Designing a minibinder against a Chloroflexota pentapeptide repeat protein

The target is a pentapeptide repeat-containing protein from Chloroflexota, possibly one domain of it. The site lies toward its C-terminal end, where a largely hydrophobic helical stretch adjoins loops bearing aromatic side chains and arginines.

Target sequence: MHETDLRGADLNRAFLFNAYLRKADMRGADLYRTNLSEVDLRGTDLRGVDLREADLDKADLDGVKYNERTRWPQGLVHYFTRALLED

Starting 90-residue binder: SIRRAIMNVMKTLNELENELEKIKKSDKKTAKKASKESIKKTEELLKIIKKILEKAKNPKHRRILIMLASIVISTKETLEEILEKLEKED

Backbone model:
């Protein structure tokens, strides 16, 4: 009862800081320039989502679904640097 | 080591992201040339990721490499859109 259906949602420039979106279905949503900092996105479905210029600082992306139509913001390398160094 | 190879991939991707920002601020001639060169570098980076995946056994390393490839593809597509727009303005 906890997996939000946000398919096709227009969230362009929205402010979702610290929101609870774990396992949400966001296929086709527009997240361009959305503030997603510190958001829990674990298990979220991001297939076909445009995340360009979104703020994903400190967001949790573990287990997200994505595909070739998913567009990523810059700067995600910082997320993987931390993940790679953990035991 | 696989960890070091992944770190090198991430460093290269960071450099490509920086170059992309410079391209957005460049004049048309410079932006065209830099876009073509950056697209080629993204293609080379994808080949490197594929080779690392052939040897990587750690599931965590594999998951990181696969997502890095998706990010590199997204960067390449952005560069291709920029180049296409610049060529239409001719």
């Amino acid at each position: 009862m906890h997996e939000t259906d946000l398919r096709g949602a227009d969230l362009n420039r929205a402010f979702l800081f610290n929101a609870y979106l774990r396992k949400a279905d966001m296929r086709g949503a527009d997240l361009y320039r959305t503030n997603l900092s510190e958001v829990d996105l674990r298990g979220t479905d991001l297939r076909g989502v445009d995340l360009r210029e979104a703020d994903l600082d400190k967001a949790d992306l573990d287990g997200v679904k994505y595909n070739e139509r998913t567009r990523w913001p810059q700067g995600l390398v910082h997320y993987f640097t931390r993940a790679l160094l953990e035991d | 080591s696989i960890r070091r190879a992944i770190m090198n991939v991430m460093k290269t991707l960071n450099e490509l992201e920086n170059e992309l920002e410079k391209i957005k601020k460049s004049d048309k001639k410079t932006a065209k040339k830099a876009s073509k060169e950056s697209i080629k570098k993204t293609e080379e980076l994808l080949k490197i990721i594929k080779k690392i995946l052939e040897k990587a056994k750690n599931p965590k390393h594999r998951r990181i490499l696969i997502m890095l490839a998706s990010i590199v593809i997204s960067t390449k597509e952005t560069l291709e859109e920029i180049l296409e727009k610049l060529e239409k303005e001719d």

All structures and binding changes here are computed from predicted interfaces, not measured. Each trial mutates the running best and is compared with it. Mutated residues belong to the binder, and their contact partners to the target.

What do Met67Gln and Glu81Lys do in helix 3, where Met67 lies against target Tyr66, Trp72 and Phe80, and Glu81 forms salt bridges with Arg52 and Arg71? The pair is expected to hurt. No reliable pose emerges, but both a polar group among aromatics and a lysine beside arginines could be costly.

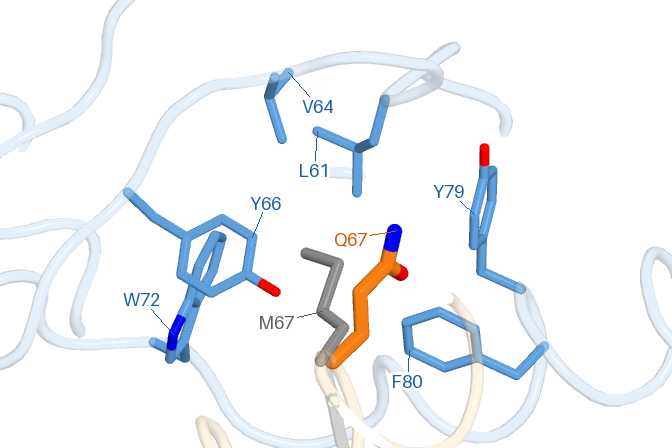
Met67Gln overlaid on the earlier pose, with the old side chain gray, the new one orange, and target residues including Tyr66, Trp72 and Phe80 blue. In every panel, a dashed line is a polar contact in that particular model; the text goes by what most predictions agree on, which may be fewer bonds.

Lys60, also in helix 3, touches target Leu84 and hydrogen-bonds to the Ala83 backbone. How does Lys60Trp fare with Glu81Leu? This variant ranks lower. Its placement is uncertain, though leucine cannot keep the glutamate's salt bridges.

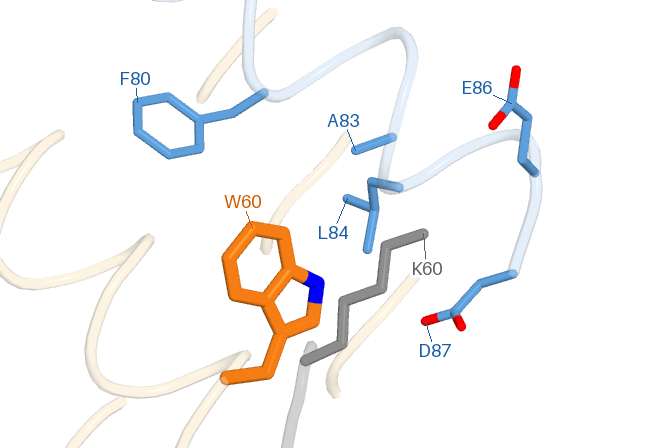
Lys60Trp near target Ala83, Leu84 and Glu86.

What if Glu81Lys accompanies Ile64Leu, which reshapes a helix 3 contact with target Phe80 and Leu84? The combination is computed to be unfavorable. Without a dependable pose, the charge reversal is a suspect but not an established cause.

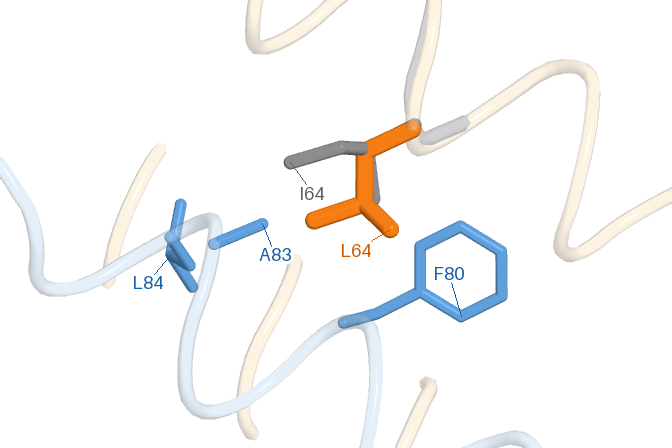
Ile64Leu overlaid on the earlier pose beside target Phe80, Ala83 and Leu84.

Arg3 in helix 1 rests on target Leu84, which His61 in helix 3 only grazes. What follows from Arg3Ala and His61Trp? They are expected to reduce affinity. The binder cannot be placed reliably, so lost packing and added bulk are only possible explanations.

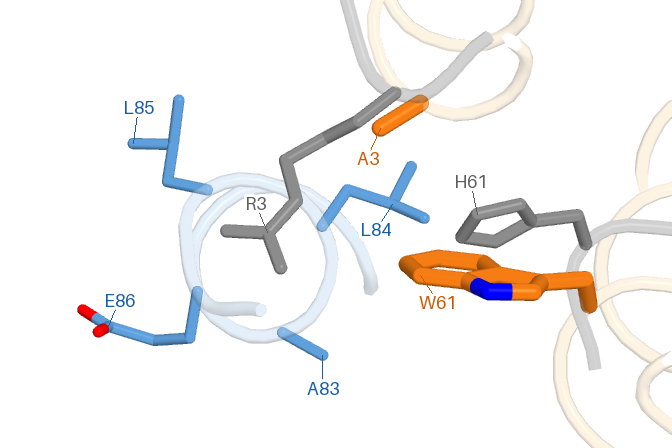
Arg3Ala and His61Trp around target Leu84 and Leu85.

Glu17 in helix 1 hydrogen-bonds with target Gln74 and Gly75, and Ser74 in helix 3 with the Trp72 backbone. Where do Glu17Gln and Ser74Asp leave the design? It ranks lower, and its contacts are unresolved. Aspartate may be a poor substitute for a hydroxyl that can donate a hydrogen bond.

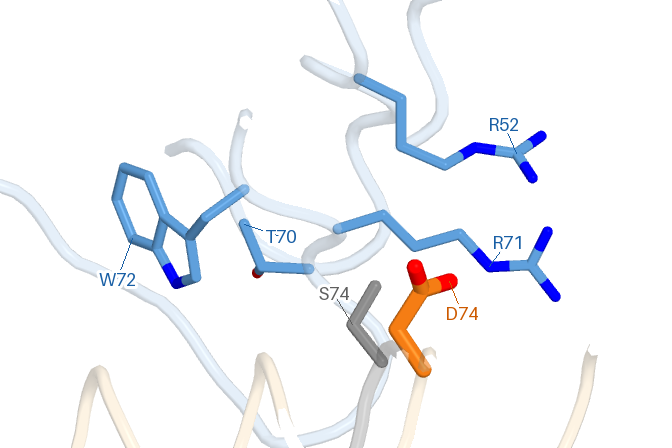
Ser74Asp near target Arg71 and Trp72.

How about Glu77Arg with Glu81Ile, at helix 3 positions that both pair with target Arg71? Together they are expected to hurt. No trustworthy pose results, but replacing acids with a base and a hydrophobe plausibly mismatches this positive patch.

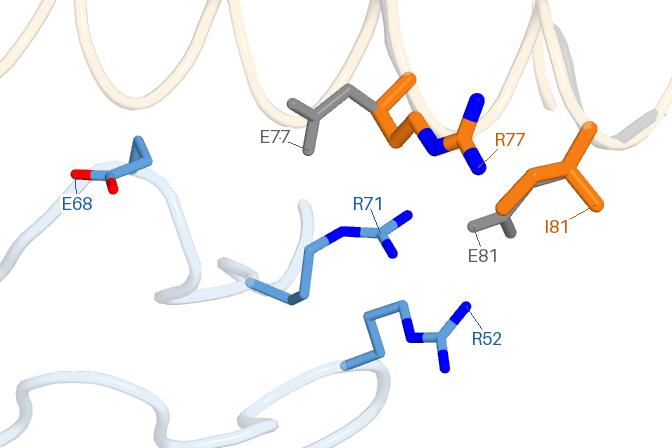
Glu77Arg and Glu81Ile overlaid on the earlier pose near target Arg52 and Arg71.

What happens with Glu17Leu and Glu77Tyr, which replace the acids contacting target Gly75 and Arg71 respectively? The change is computed to be unfavorable. Lost polar contacts could be responsible, although the geometry is too uncertain to tell.

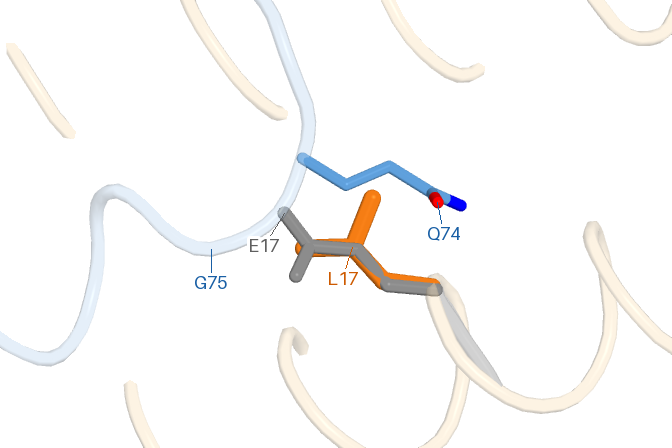
Glu17Leu overlaid on the earlier pose beside target Gln74 and Gly75.

The running best is still the starting design, whose Glu21 in helix 1 hydrogen-bonds to target Gln74 while Glu77 pairs with Arg71. What do Glu21Lys and Glu77Thr bring? They are expected to help, and both are carried forward. Lys21 still touches Gln74 and Thr77 rests against Arg71, but the hydrogen bond and salt bridge are gone, so the contacts do not explain the gain.

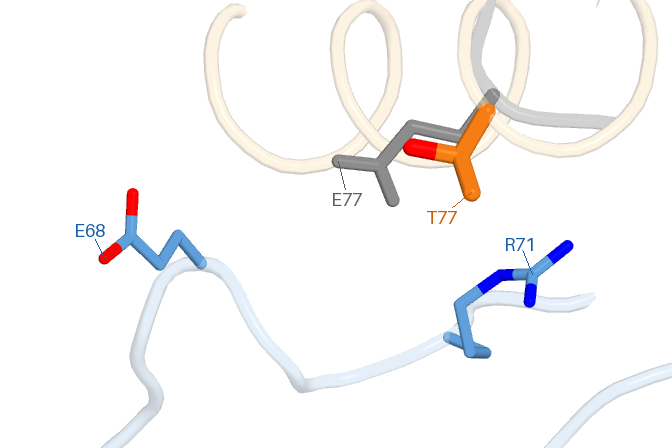
Glu77Thr near target Glu68 and Arg71.

Binder Glu17 and Lys21 both meet target Gln74. What is the effect of Glu17Asp and Lys21Arg? The ranking is essentially unchanged, and neither is kept. Each preserves its predecessor's charge and contacts, which may explain the tie, even though binder Leu20 gains contact with Gln74 and binder Lys24 pairs with target Glu53.

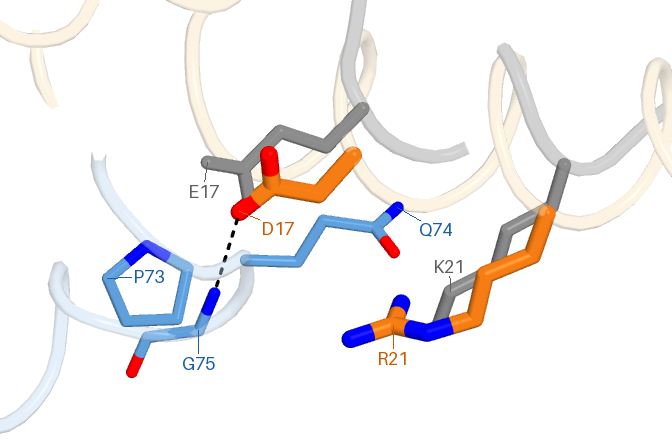
Glu17Asp and Lys21Arg beside target Pro73, Gln74 and Gly75.

In helix 3, Ser70 touches target Tyr66 and hydrogen-bonds to Trp72, whose backbone bonds with binder Ser74. How do Ser70Phe and Ser74Glu compare? They rank far lower, with no credible pose. Larger side chains may not fit where the serines approach the target loop.

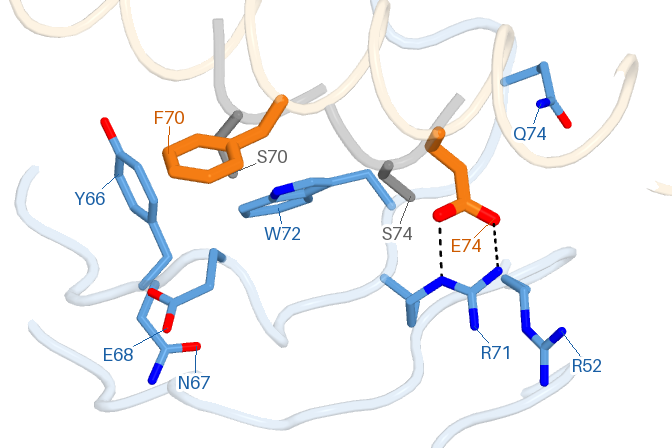
Ser70Phe and Ser74Glu near target Tyr66, Arg71 and Trp72.

What of Glu17Met and Met67Ile, altering the hydrogen-bond partner of target Gly75 and the methionine among the target's aromatics? These are expected to reduce affinity sharply. The new contacts cannot be trusted, but methionine lacks the carboxylate, and branched isoleucine may lack the reach needed at position 67.

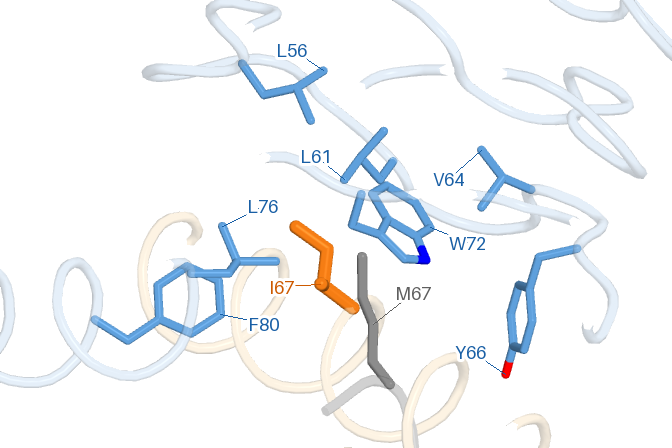
Met67Ile among target Tyr66, Trp72 and Phe80.

Ile71 in helix 3 contacts target Trp72, Leu76 and Phe80, while Thr78 hydrogen-bonds to Arg71. What comes of Ile71Val and Thr78Asp? The pair is expected to enhance affinity greatly and joins the running best. Val71 keeps Trp72 and Phe80 but leaves Leu76, and Asp78 forms a salt bridge with Arg71. Elsewhere, binder Lys60 gains hydrogen bonds to the Leu84 and Glu86 backbones, binder Lys60 and His61 release Asp87, and binder Ile64 leaves Phe80. Better charge pairing, an easier fit or both may account for the gain.

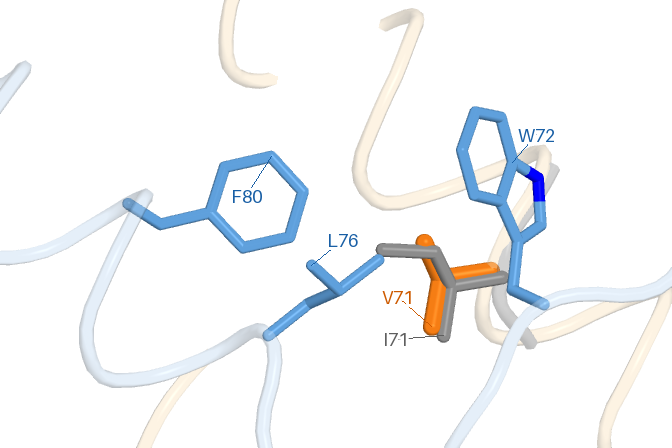
Ile71Val beside target Trp72, Leu76 and Phe80.

With Arg3 on target Leu84 and Val71 on Trp72 and Phe80, what do Arg3Glu and Val71Ile do? They are computed to be strongly unfavorable. Glu3 hardly reaches Leu84, while Ile71 regains Leu76 and binder Ile64 regains Phe80. Asp78 is still present, so the cost presumably lies in lost packing or reversed charge at position 3, extra bulk at 71, or a mixture.

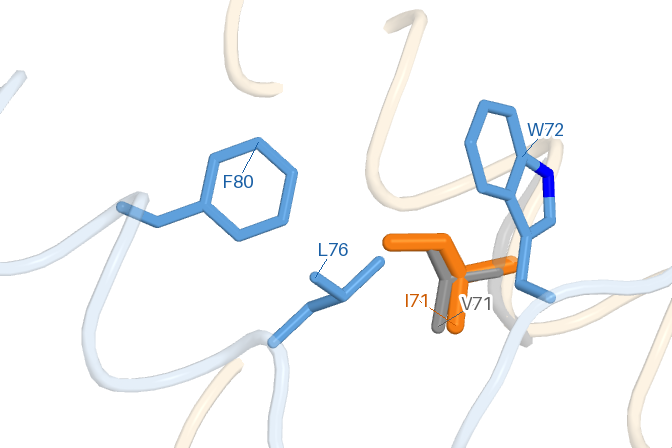
Val71Ile beside target Trp72, Leu76 and Phe80.

How do Ser70Leu and Thr77Asp fare, given that Ser70 hydrogen-bonds to target Trp72 and Thr77 leans on Arg71? They are expected to hurt badly, and no reliable pose is found. An acid near Arg71 looks reasonable, which casts suspicion on crowding by leucine without proving it.

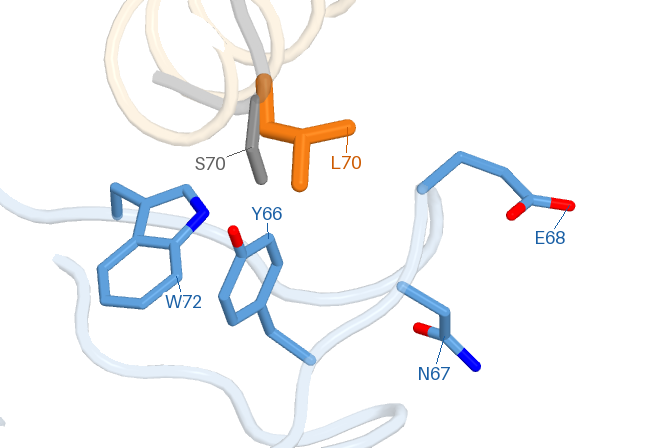
Ser70Leu near target Tyr66 and Trp72.

Leu20 in helix 1 just brushes target Gln74, and Glu81 still pairs with Arg52 and Arg71. What results from Leu20Val and Glu81Arg? The variant ranks lower. Val20 remains peripheral, while Arg81 sits close to target Arg71, suggesting repulsion that a regained salt bridge from binder Lys60 to Asp87 does not offset.

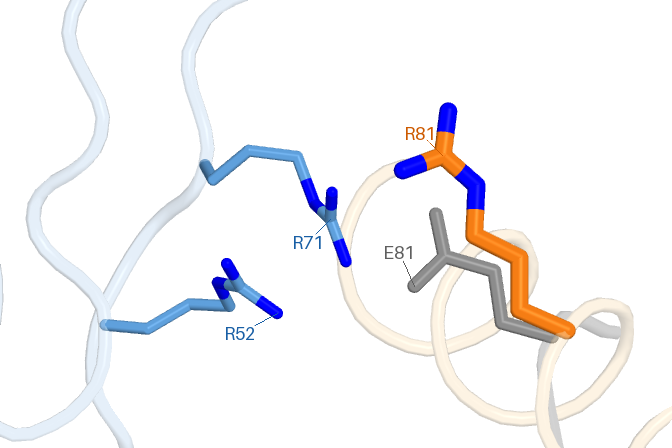
Glu81Arg near target Arg52 and Arg71.

Met10 in helix 1 lies against target Phe80 and Thr81, whereas Ile66 in helix 3 scarcely meets Tyr66. What about Met10Ile with Ile66Glu? The pair is computed to be favorable and is kept. Ile10 contacts Val77 and Phe80, binder Asn14 also reaches Val77, and Glu66 stays at the margin. Closer packing around Val77 may contribute, as may a polar residue at the edge.

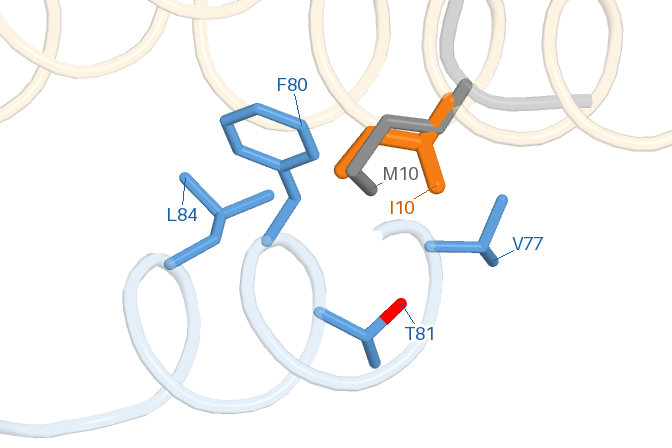
Met10Ile beside target Val77, Phe80 and Thr81.

The overall best design carries Met10Ile, Glu21Lys, Ile66Glu, Ile71Val, Glu77Thr and Thr78Asp. It ranks far higher than the start, with a confidently predicted interface.

Final sequence: SIRRAIMNVIKTLNELENELKKIKKSDKKTAKKASKESIKKTEELLKIIKKILEKAKNPKHRRILEMLASVVISTKTDLEEILEKLEKED

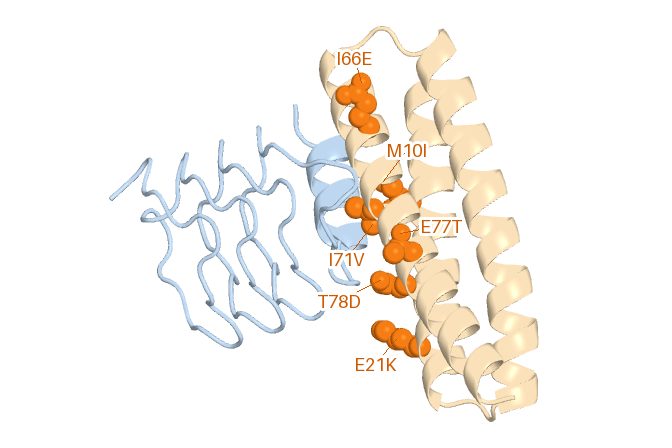
The final complex, with the target pale blue, the binder pale orange and side chains that differ from the start as orange spheres.

Because mutations come in pairs, preferences at single positions are inferences. The predictions favor a hydrophobic binder face of Ile6, Met7, Ile10, Leu13, Ile64 and Leu68 over target Val77, Phe80 and Leu84, flanked by binder Arg3 and Lys60. Against the target's aromatics, they favor flexible Met67, compact Val71 and small hydrogen-bonding serines at 70 and 74. Acids suit binder position 17, beside target Gln74 and Gly75, and positions 78 and 81, facing the target's arginines, while position 77 can be neutral. The changes to avoid, by these predictions, are removing the acid at 81, enlarging the serines, and replacing Met67 or Arg3 with shorter or differently polar side chains.